Changes to a nanobody designed against alkylmercury lyase

The target is bacterial alkylmercury lyase: MKIELIYDVGCPNIPNARDMLTKAISNLRLETQWIEWDRAASDSPLYVQQYGSPTILVDGQDIVPQGSSGNSCRIYRDSNGSIIKAPPYENLIQALENSVSK

The starting nanobody (the binder), numbered sequentially along the chain: QVQLVESGGGSVQPGGSLRLSCVVSGYTSGIFGMGWFRQVPGKGLEWVSGIVVDTGDTYYADSVKGRFTISQDNAKNTVYLQMNSLKPEDTAMYYCAALQMSSGSKLVDVYWGKGTQVTVSS

Predicted structure:
């Protein structure tokens, strides 16, 4: 299992994305870490440039593949259609469960 | 490694106040985030509040905004949660968590305390 958080420090809700990861890993009783990639850092892999901020990848796959993407701050929507600025928790849980079952 | 010890829990009436403390010890270099989570038996963890260590920026769950205040005392390696206007729904085991990134690594480790119980009942 490989978990990556791709971020830009200028975008909101990066701390919330970290807390969401912390909660999910604990609730699923996973003994795993995540990798953080600053999109602006010169030592980040080139592939992070295709993702907006924040983006969570599980096993190399975006947990919200139909979300807003690109070189800017991402906007997500919850199940009520309200704007949220971090990936939905349900998407993260589903992606982690799918990775465990492989 | 990092060790976290919570204290300050107890029993209070609705509308009461408590102040939780989390003392951090061990290898604390690279800790960049701290926060509080809570859990009711038989349910999953709920995020409560967090603080960005180097900027001091604070953030809260909607359910506690305006009632709870997170703060830090860097000289004592301690994070606090001031809980005011407590409700029965706030009854839970409260856990402190720390996020650490090692120098030269992009990996984030999570460390947990053992928890402190908060009980709000009439």
């Amino acid at each position: 299992m490989k978990i990556e958080l791709i971020y830009d420090v200028g975008c909101p809700n990066i701390p919330n994305a970290r807390d969401m990861l912390t909660k999910a890993i604990s609730n699923l009783r996973l003994e795993t870490q995540w990798i953080e990639w600053d999109r602006a850092a010169s030592d980040s892999p080139l592939y992070v440039q295709q993702y907006g901020s924040p983006t969570i990848l599980v096993d190399g796959q975006d947990i919200v593949p139909q979300g807003s993407s690109g070189n800017s701050c991402r906007i997500y929507r919850d199940s009520n259609g309200s704007i949220i600025k971090a990936p939905p928790y349900e998407n993260l849980i589903q992606a982690l469960e799918n990775s465990v079952s492989k | 490694q990092v060790q976290l010890v919570e204290s300050g829990g107890g029993s209070v009436q609705p509308g009461g106040s408590l102040r939780l403390s989390c003392v951090v010890s061990g290898y604390t270099s690279g800790i960049f985030g701290m926060g509080w989570f809570r859990q009711v038996p038989g349910k999953g963890l709920e995020w409560v509040s967090g603080i960005v260590v180097d900027t001091g920026d604070t953030y809260y769950a909607d359910s506690v905004k305006g009632r709870f205040t997170i703060s830090q005392d860097n000289a004592k390696n301690t994070v606090y949660l001031q809980m005011n206007s407590l409700k029965p729904e706030d009854t839970a085991m409260y856990y402190c968590a720390a996020l650490q990134m090692s120098s030269g690594s992009k990996l984030v480790d999570v460390y947990w305390g053992k928890g402190t119980q908060v009980t709000v009942s009439s």

All structures and effects described here come from computation, not from experiment.

1. The binder's Phe32, in CDR1, rests against the target's Arg18, and its Val110, in CDR3, against Thr22 and Trp34. What do F32W and V110H do? Prediction: Together they are strongly deleterious, leaving no reliable binding arrangement. Both add bulk and histidine adds polarity, so crowding or lost nonpolar contact could be responsible.

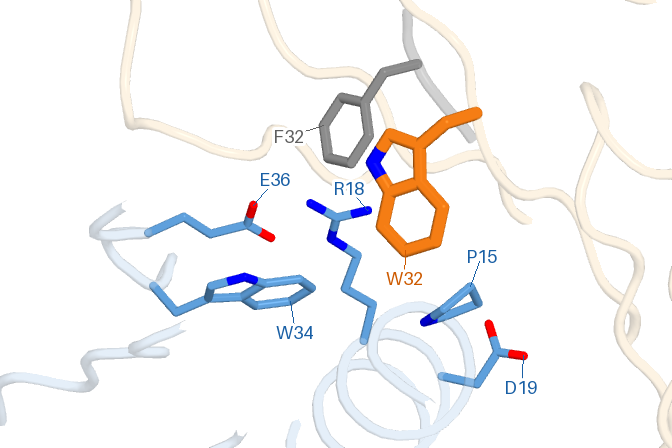
F32W near the target's Arg18, Trp34 and Glu36, with the old side chain gray, the new one orange and target residues blue. Throughout, dashed lines are the polar contacts of just the one model drawn; a bond that most other predictions lack is treated as absent in the text.

2. What if the same residues, beside the target's Arg18 and Thr22/Trp34, undergo F32Y and V110L instead? Prediction: The pair is deleterious. Tyr32 keeps Arg18 and adds a hydrogen bond to the target's Glu36, but Leu110 touches only Thr22. Losing the broad nonpolar face of Trp34 may cost more than the new bond returns.

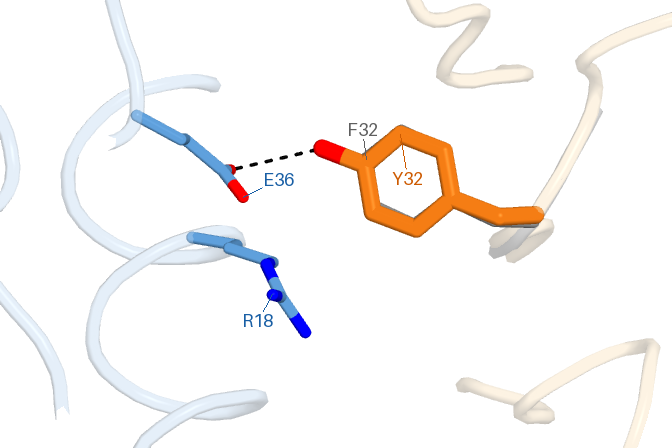
F32Y with the target's Arg18 and Glu36.

3. The binder's Val52, in CDR2, touches the target's Pro15, while Asp109, in CDR3, hydrogen-bonds to the target's Gln33. How do V52L and D109L fare? Prediction: The effect is deleterious. Leu52 only grazes Pro15 and Arg18, Leu109 touches Gln33 without bonding, and the binder's Leu107 loses the target's Ile35. The larger nonpolar side chains apparently fit less closely.

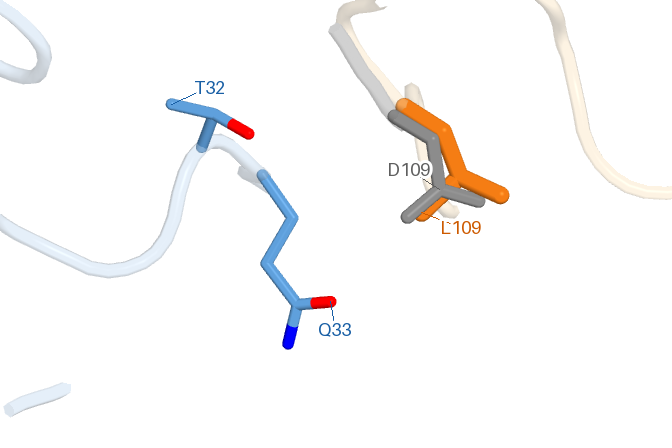
D109L with the target's Thr32 and Gln33.

4. The binder's Val108 pairs backbone to backbone with the target's Trp34 and lies against Trp34 and Glu36. What follows from V108L, with F32Y beside the target's Arg18? Prediction: This is strongly deleterious, and no dependable complex emerges. Tyr32 allowed one in step 2, so suspicion falls on Leu108, which lacks the branching next to the backbone that suits valine to strand pairing.

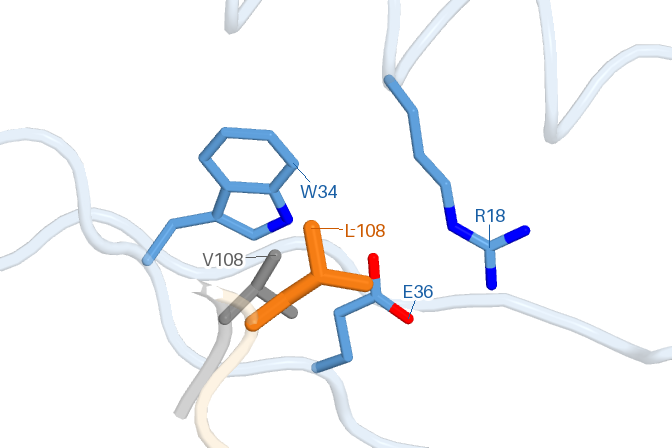
V108L near the target's Arg18, Trp34 and Glu36.

5. The binder's Phe32 meets the target's Arg18, and Leu99, in CDR3, meets both Arg18 and Trp34. What about F32L and L99I? Prediction: The result is neutral, and the starting design stays. Both new residues keep the old partners, suggesting that nonpolar contact with Arg18 can be made without a ring at position 32.

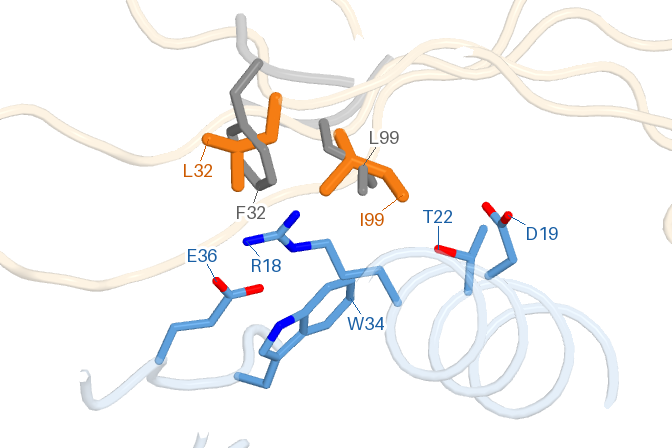
L99I and F32L with the target's Arg18, Thr22 and Trp34.

6. The binder's Lys106, in CDR3, pairs its backbone with the target's Glu36, lies against Trp37 and forms a salt bridge with Asp43. What happens with K106G, plus V108S at the pairing with the target's Trp34? Prediction: A strongly deleterious effect leaves the binding arrangement uncertain. Glycine removes the charge and adds flexibility, while serine gives up nonpolar surface, so the paired stretch probably loses its support.

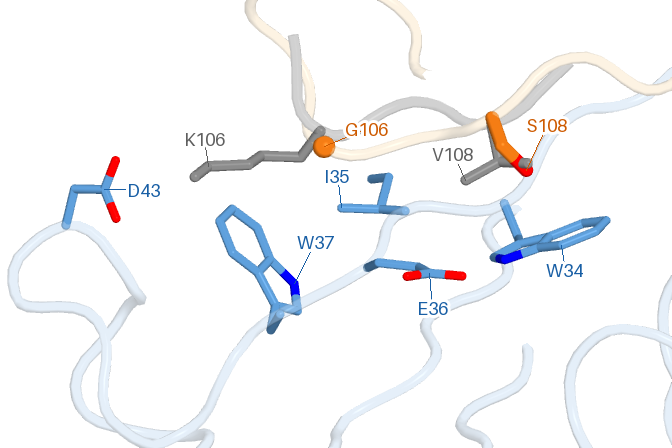
K106G and V108S laid onto the earlier design's pose, near the target's Trp34, Glu36, Trp37 and Asp43.

7. The binder's Val52 touches the target's Pro15, and Leu107 sits against the target's Gln33 and Ile35. What comes of V52A and L107H? Prediction: They prove strongly deleterious. Ala52 makes no lasting contact, His107 retains only Ile35, and the binder's Asp109 no longer nestles against Gln33. Thinner packing in both loops is the likely cause.

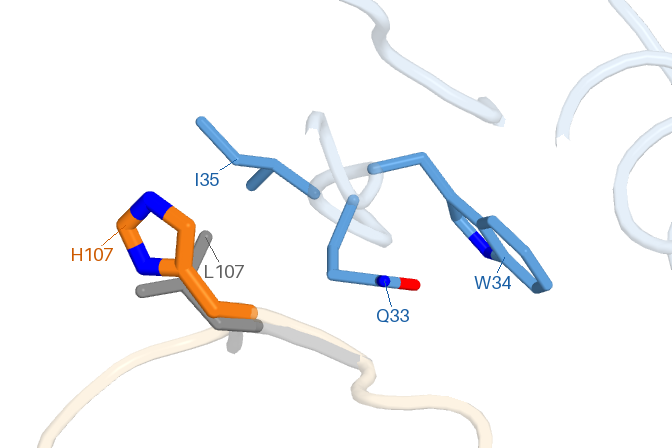
L107H with the target's Gln33, Trp34 and Ile35.

8. The binder's Tyr59, in CDR2, touches the target's Pro15 and hydrogen-bonds to Asp19, while Lys106 bridges to the target's Asp43. How do Y59R and K106R compare? Prediction: The pair is beneficial and becomes the best design so far. Arg59 keeps Pro15 and forms a salt bridge with Asp19, and Arg106 preserves the lysine's contacts. The added charge pairing is a plausible reason, though either change could contribute.

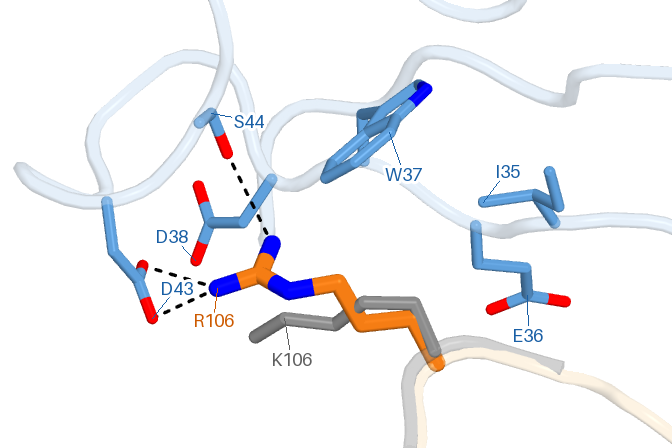
K106R with the target's Glu36, Trp37 and Asp43.

9. In this new design, what do L99F and D109N do, replacing the leucine against the target's Arg18 and Trp34 and the aspartate bonded to its Gln33? Prediction: The outcome is deleterious. Phe99 adds the target's Thr22, while Asn109 merely brushes Thr32 and Gln33. Elsewhere, the binder's Arg59 bonds to Asn16, Val110 pairs with the backbone of Thr32, Leu107 trades Ile35 for Trp34, and Trp112 loses Ser26. These mixed shifts give no clear explanation.

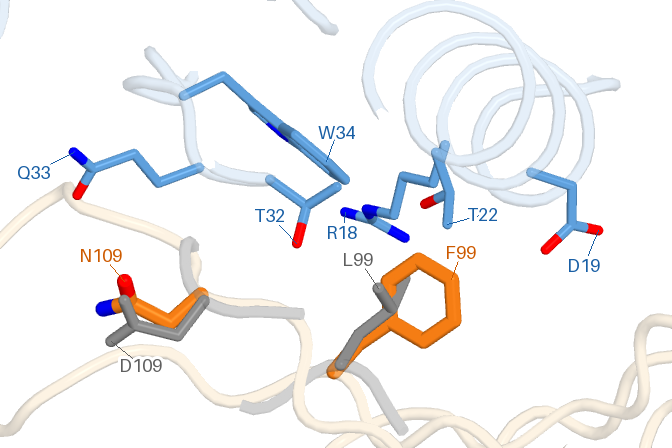
L99F and D109N with the target's Arg18, Thr22, Gln33 and Trp34.

10. The binder's Arg59 meets the target's Pro15 and Asp19, and Leu99 meets its Arg18 and Trp34. What is the effect of R59L and L99A? Prediction: It is strongly deleterious, with no trustworthy placement of the binder. Leucine cannot bond to Asp19, and alanine probably leaves a gap beside Arg18.

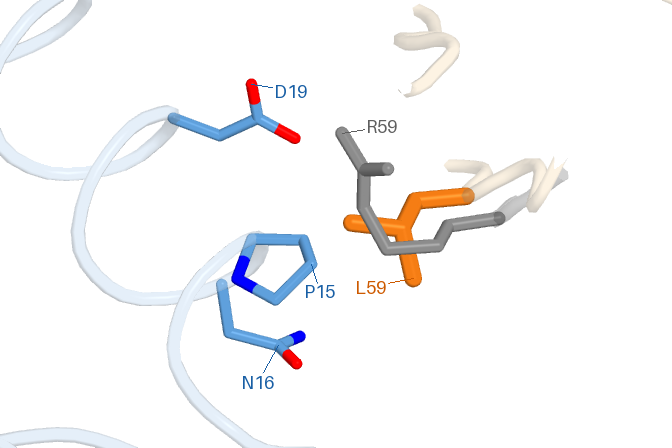
R59L near the target's Pro15, Asn16 and Asp19.

11. What if R59Y returns tyrosine to the site that bridges to the target's Asp19, while L107V shortens the residue against its Gln33 and Ile35? Prediction: This combination is deleterious. Tyr59 hydrogen-bonds to Asp19, which the binder's Phe37 now also touches, but Val107 loses Ile35 and the binder's Val52 loses the target's Pro15. Both the missing salt bridge and the reduced packing may matter.

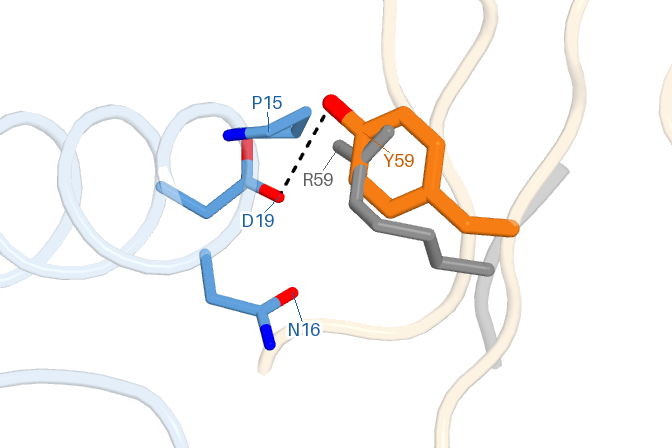
R59Y with the target's Pro15, Asn16 and Asp19.

12. The binder's Leu99 lies against the target's Arg18 and Trp34, and Val108 pairs with Trp34. How do L99Q and V108I turn out? Prediction: They are neutral, so the step 8 design stays. Gln99 hydrogen-bonds to the target's Asp19, Thr22 and the backbone of Arg18. Ile108 keeps the valine's contacts, while the binder's Met101 loses the target's Glu36. New polar bonds may roughly offset lost packing.

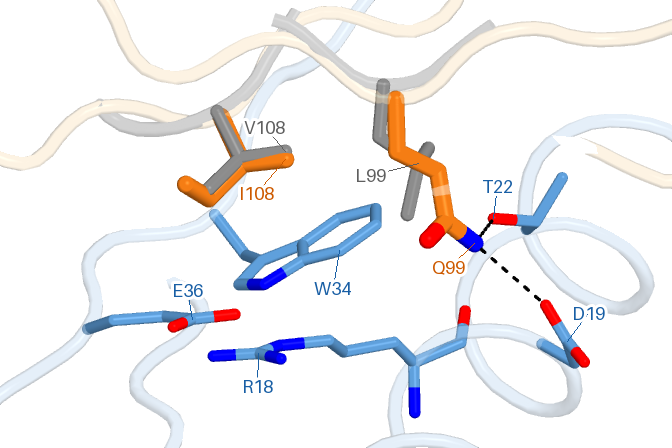
V108I and L99Q with the target's Arg18, Asp19, Thr22 and Trp34.

13. What about L99Y and D109E, again replacing the leucine beside the target's Arg18 and Trp34 and the aspartate bonded to its Gln33? Prediction: These changes are beneficial and join those from step 8 in the best design so far. Tyr99 lies against the target's Arg18 and Thr22 and hydrogen-bonds to Asp19 and Thr22, while Glu109 only skims Thr32 and Gln33. The surrounding contacts shift as in step 9, so the tyrosine hydroxyl is a likely difference, although the charge at position 109 differs too.

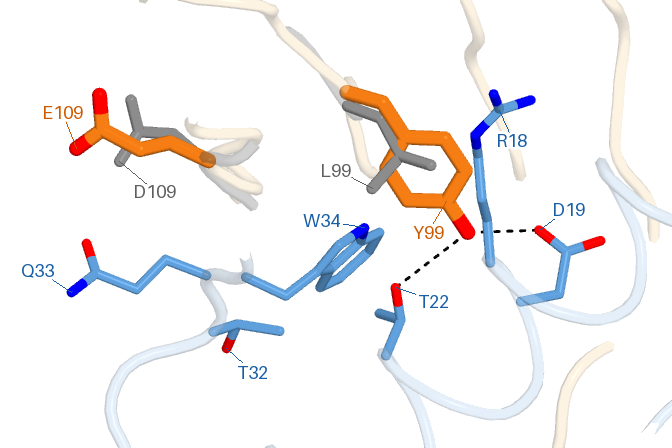
L99Y and D109E with the target's Arg18, Asp19, Thr22 and Gln33.

14. The binder's Arg59 now reaches the target's Pro15, Asn16 and Asp19, and Val108 still meets its Trp34 and Glu36. What do R59Y and V108I bring? Prediction: Their effect is strongly deleterious. Ile108 keeps its partners and the binder's Tyr99 gains Trp34, but Tyr59, though bonded to Asp19, gives up the salt bridge and Asn16. That loss is a plausible cause, with a cost from isoleucine also possible.

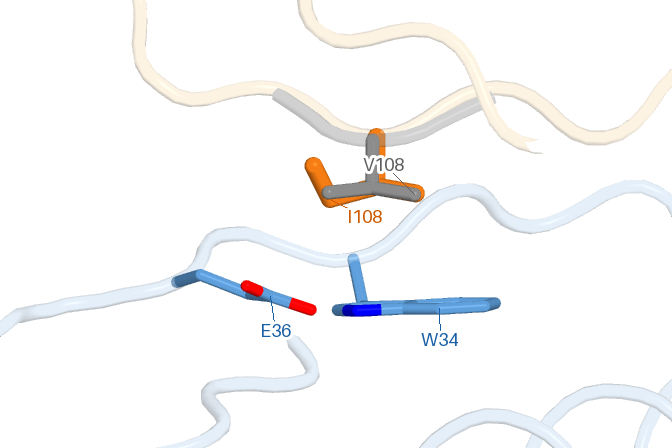
V108I with the target's Trp34 and Glu36.

15. The binder's Phe32 and Tyr99 both touch the target's Arg18, and Tyr99 also bonds to Asp19 and Thr22. What results from F32Y and Y99I? Prediction: The pair is strongly deleterious. Tyr32 bonds to the target's Glu36 and Glu109 to its Gln33, but Ile99 keeps only Arg18. The binder's Leu107 also loses Trp34, and Val110 its packing with Thr32. The gains apparently cannot replace the bonds and packing lost.

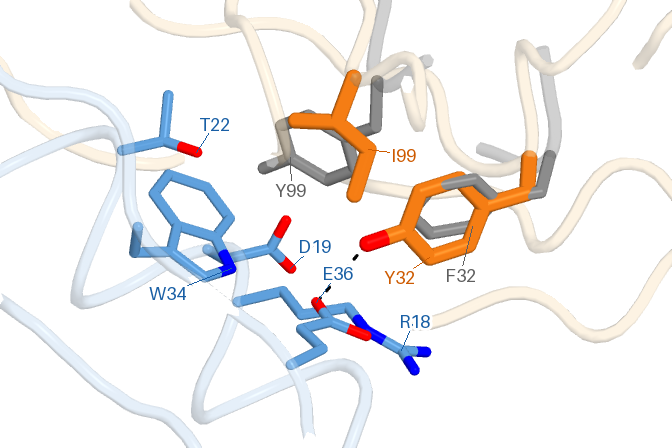
Y99I and F32Y with the target's Arg18, Asp19, Thr22 and Glu36.

16. The binder's Arg59 and Arg106 form salt bridges with the target's Asp19 and Asp43, respectively. How does the design respond to R59T and R106H? Prediction: The response is strongly deleterious. Thr59 scarcely reaches Asp19. His106 keeps the target's Glu36 and Trp37 but offers Asp43 only a hydrogen bond. Shorter, largely uncharged side chains seem poor partners for these aspartates.

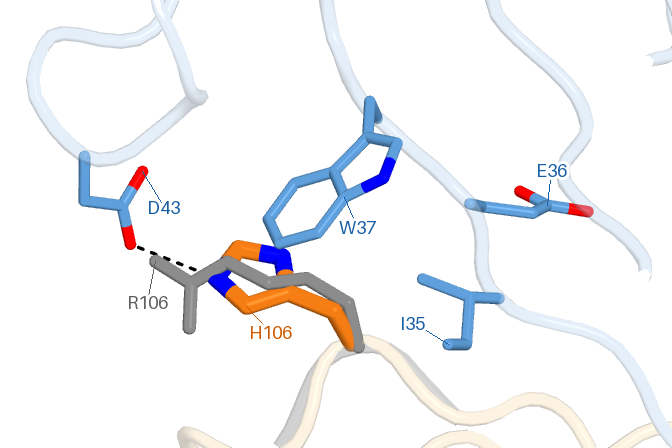
R106H with the target's Glu36, Trp37 and Asp43.

17. The binder's Arg59 contacts the target's Pro15, Asn16 and Asp19, while Leu107 lies against its Gln33 and Trp34. What do R59M and L107F yield? Prediction: They are strongly deleterious, giving no convincing complex. Methionine is long but lacks arginine's charge and hydrogen-bond donors, and phenylalanine may fit poorly against the target strand.

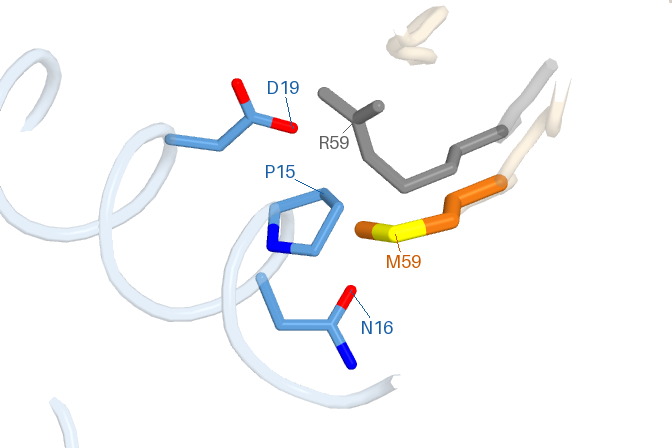
R59M near the target's Pro15, Asn16 and Asp19.

18. The binder's Tyr99 hydrogen-bonds to the target's Asp19 and Thr22, and Val108 pairs with its Trp34. What happens with Y99F and V108I? Prediction: The outcome is strongly deleterious. Phe99 touches the target's Arg18, Thr22 and Trp34 but makes no hydrogen bonds, while Ile108 preserves the valine's contacts. This points to the missing hydroxyl, although isoleucine, also present in step 14, may share the cost.

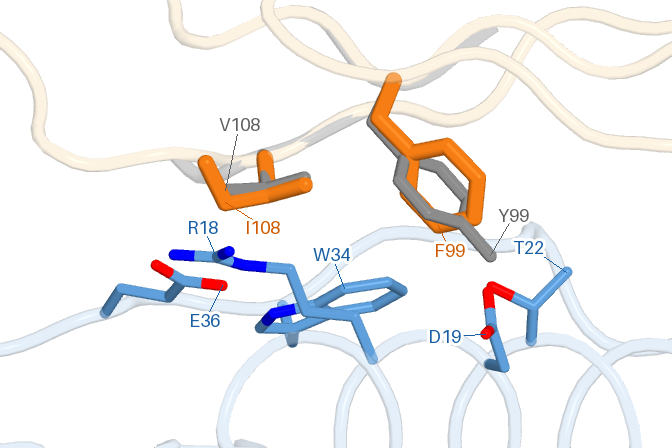
Y99F and V108I with the target's Arg18, Asp19, Thr22 and Trp34.

The best design overall comes from step 13 and carries Y59R, L99Y, K106R and D109E. It is predicted to improve on the start and to form a well-defined interface: QVQLVESGGGSVQPGGSLRLSCVVSGYTSGIFGMGWFRQVPGKGLEWVSGIVVDTGDTRYADSVKGRFTISQDNAKNTVYLQMNSLKPEDTAMYYCAAYQMSSGSRLVEVYWGKGTQVTVSS

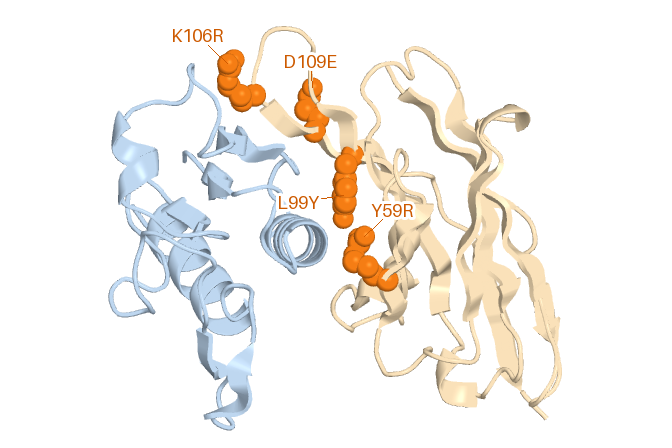
The final complex, with the target pale blue, the binder pale orange and side chains that differ from the start as orange spheres.

What does this target want from a binder? Along its helix, the predictions favor nonpolar packing combined with hydrogen-bond donors aimed at Asp19. The binder's Arg59 supplies a salt bridge there and a bond to Asn16, and Tyr99 bonds to Asp19 and Thr22 while resting on Arg18. The binder's Val52 covers Pro15, and Phe32, or perhaps leucine, covers Arg18. The framework residues Phe37, Leu45, Trp47 and Trp112 also meet this helix but were never varied.

Along the target's strand, the predictions favor CDR3 backbone pairing from positions 106, 108 and 110 to Glu36, Trp34 and Thr32. A long, positive side chain at 106 reaches the target's Asp43, while leucine at 107 and valines at 108 and 110 provide close nonpolar contact. Position 109 need not bond to Gln33.

The predictions argue against removing the charge at binder positions 59 or 106, dropping the hydroxyl at 99, or resizing the nonpolar residues at 52, 107, 108 and 110. Since every change was made alongside another, these preferences for individual positions remain inferences.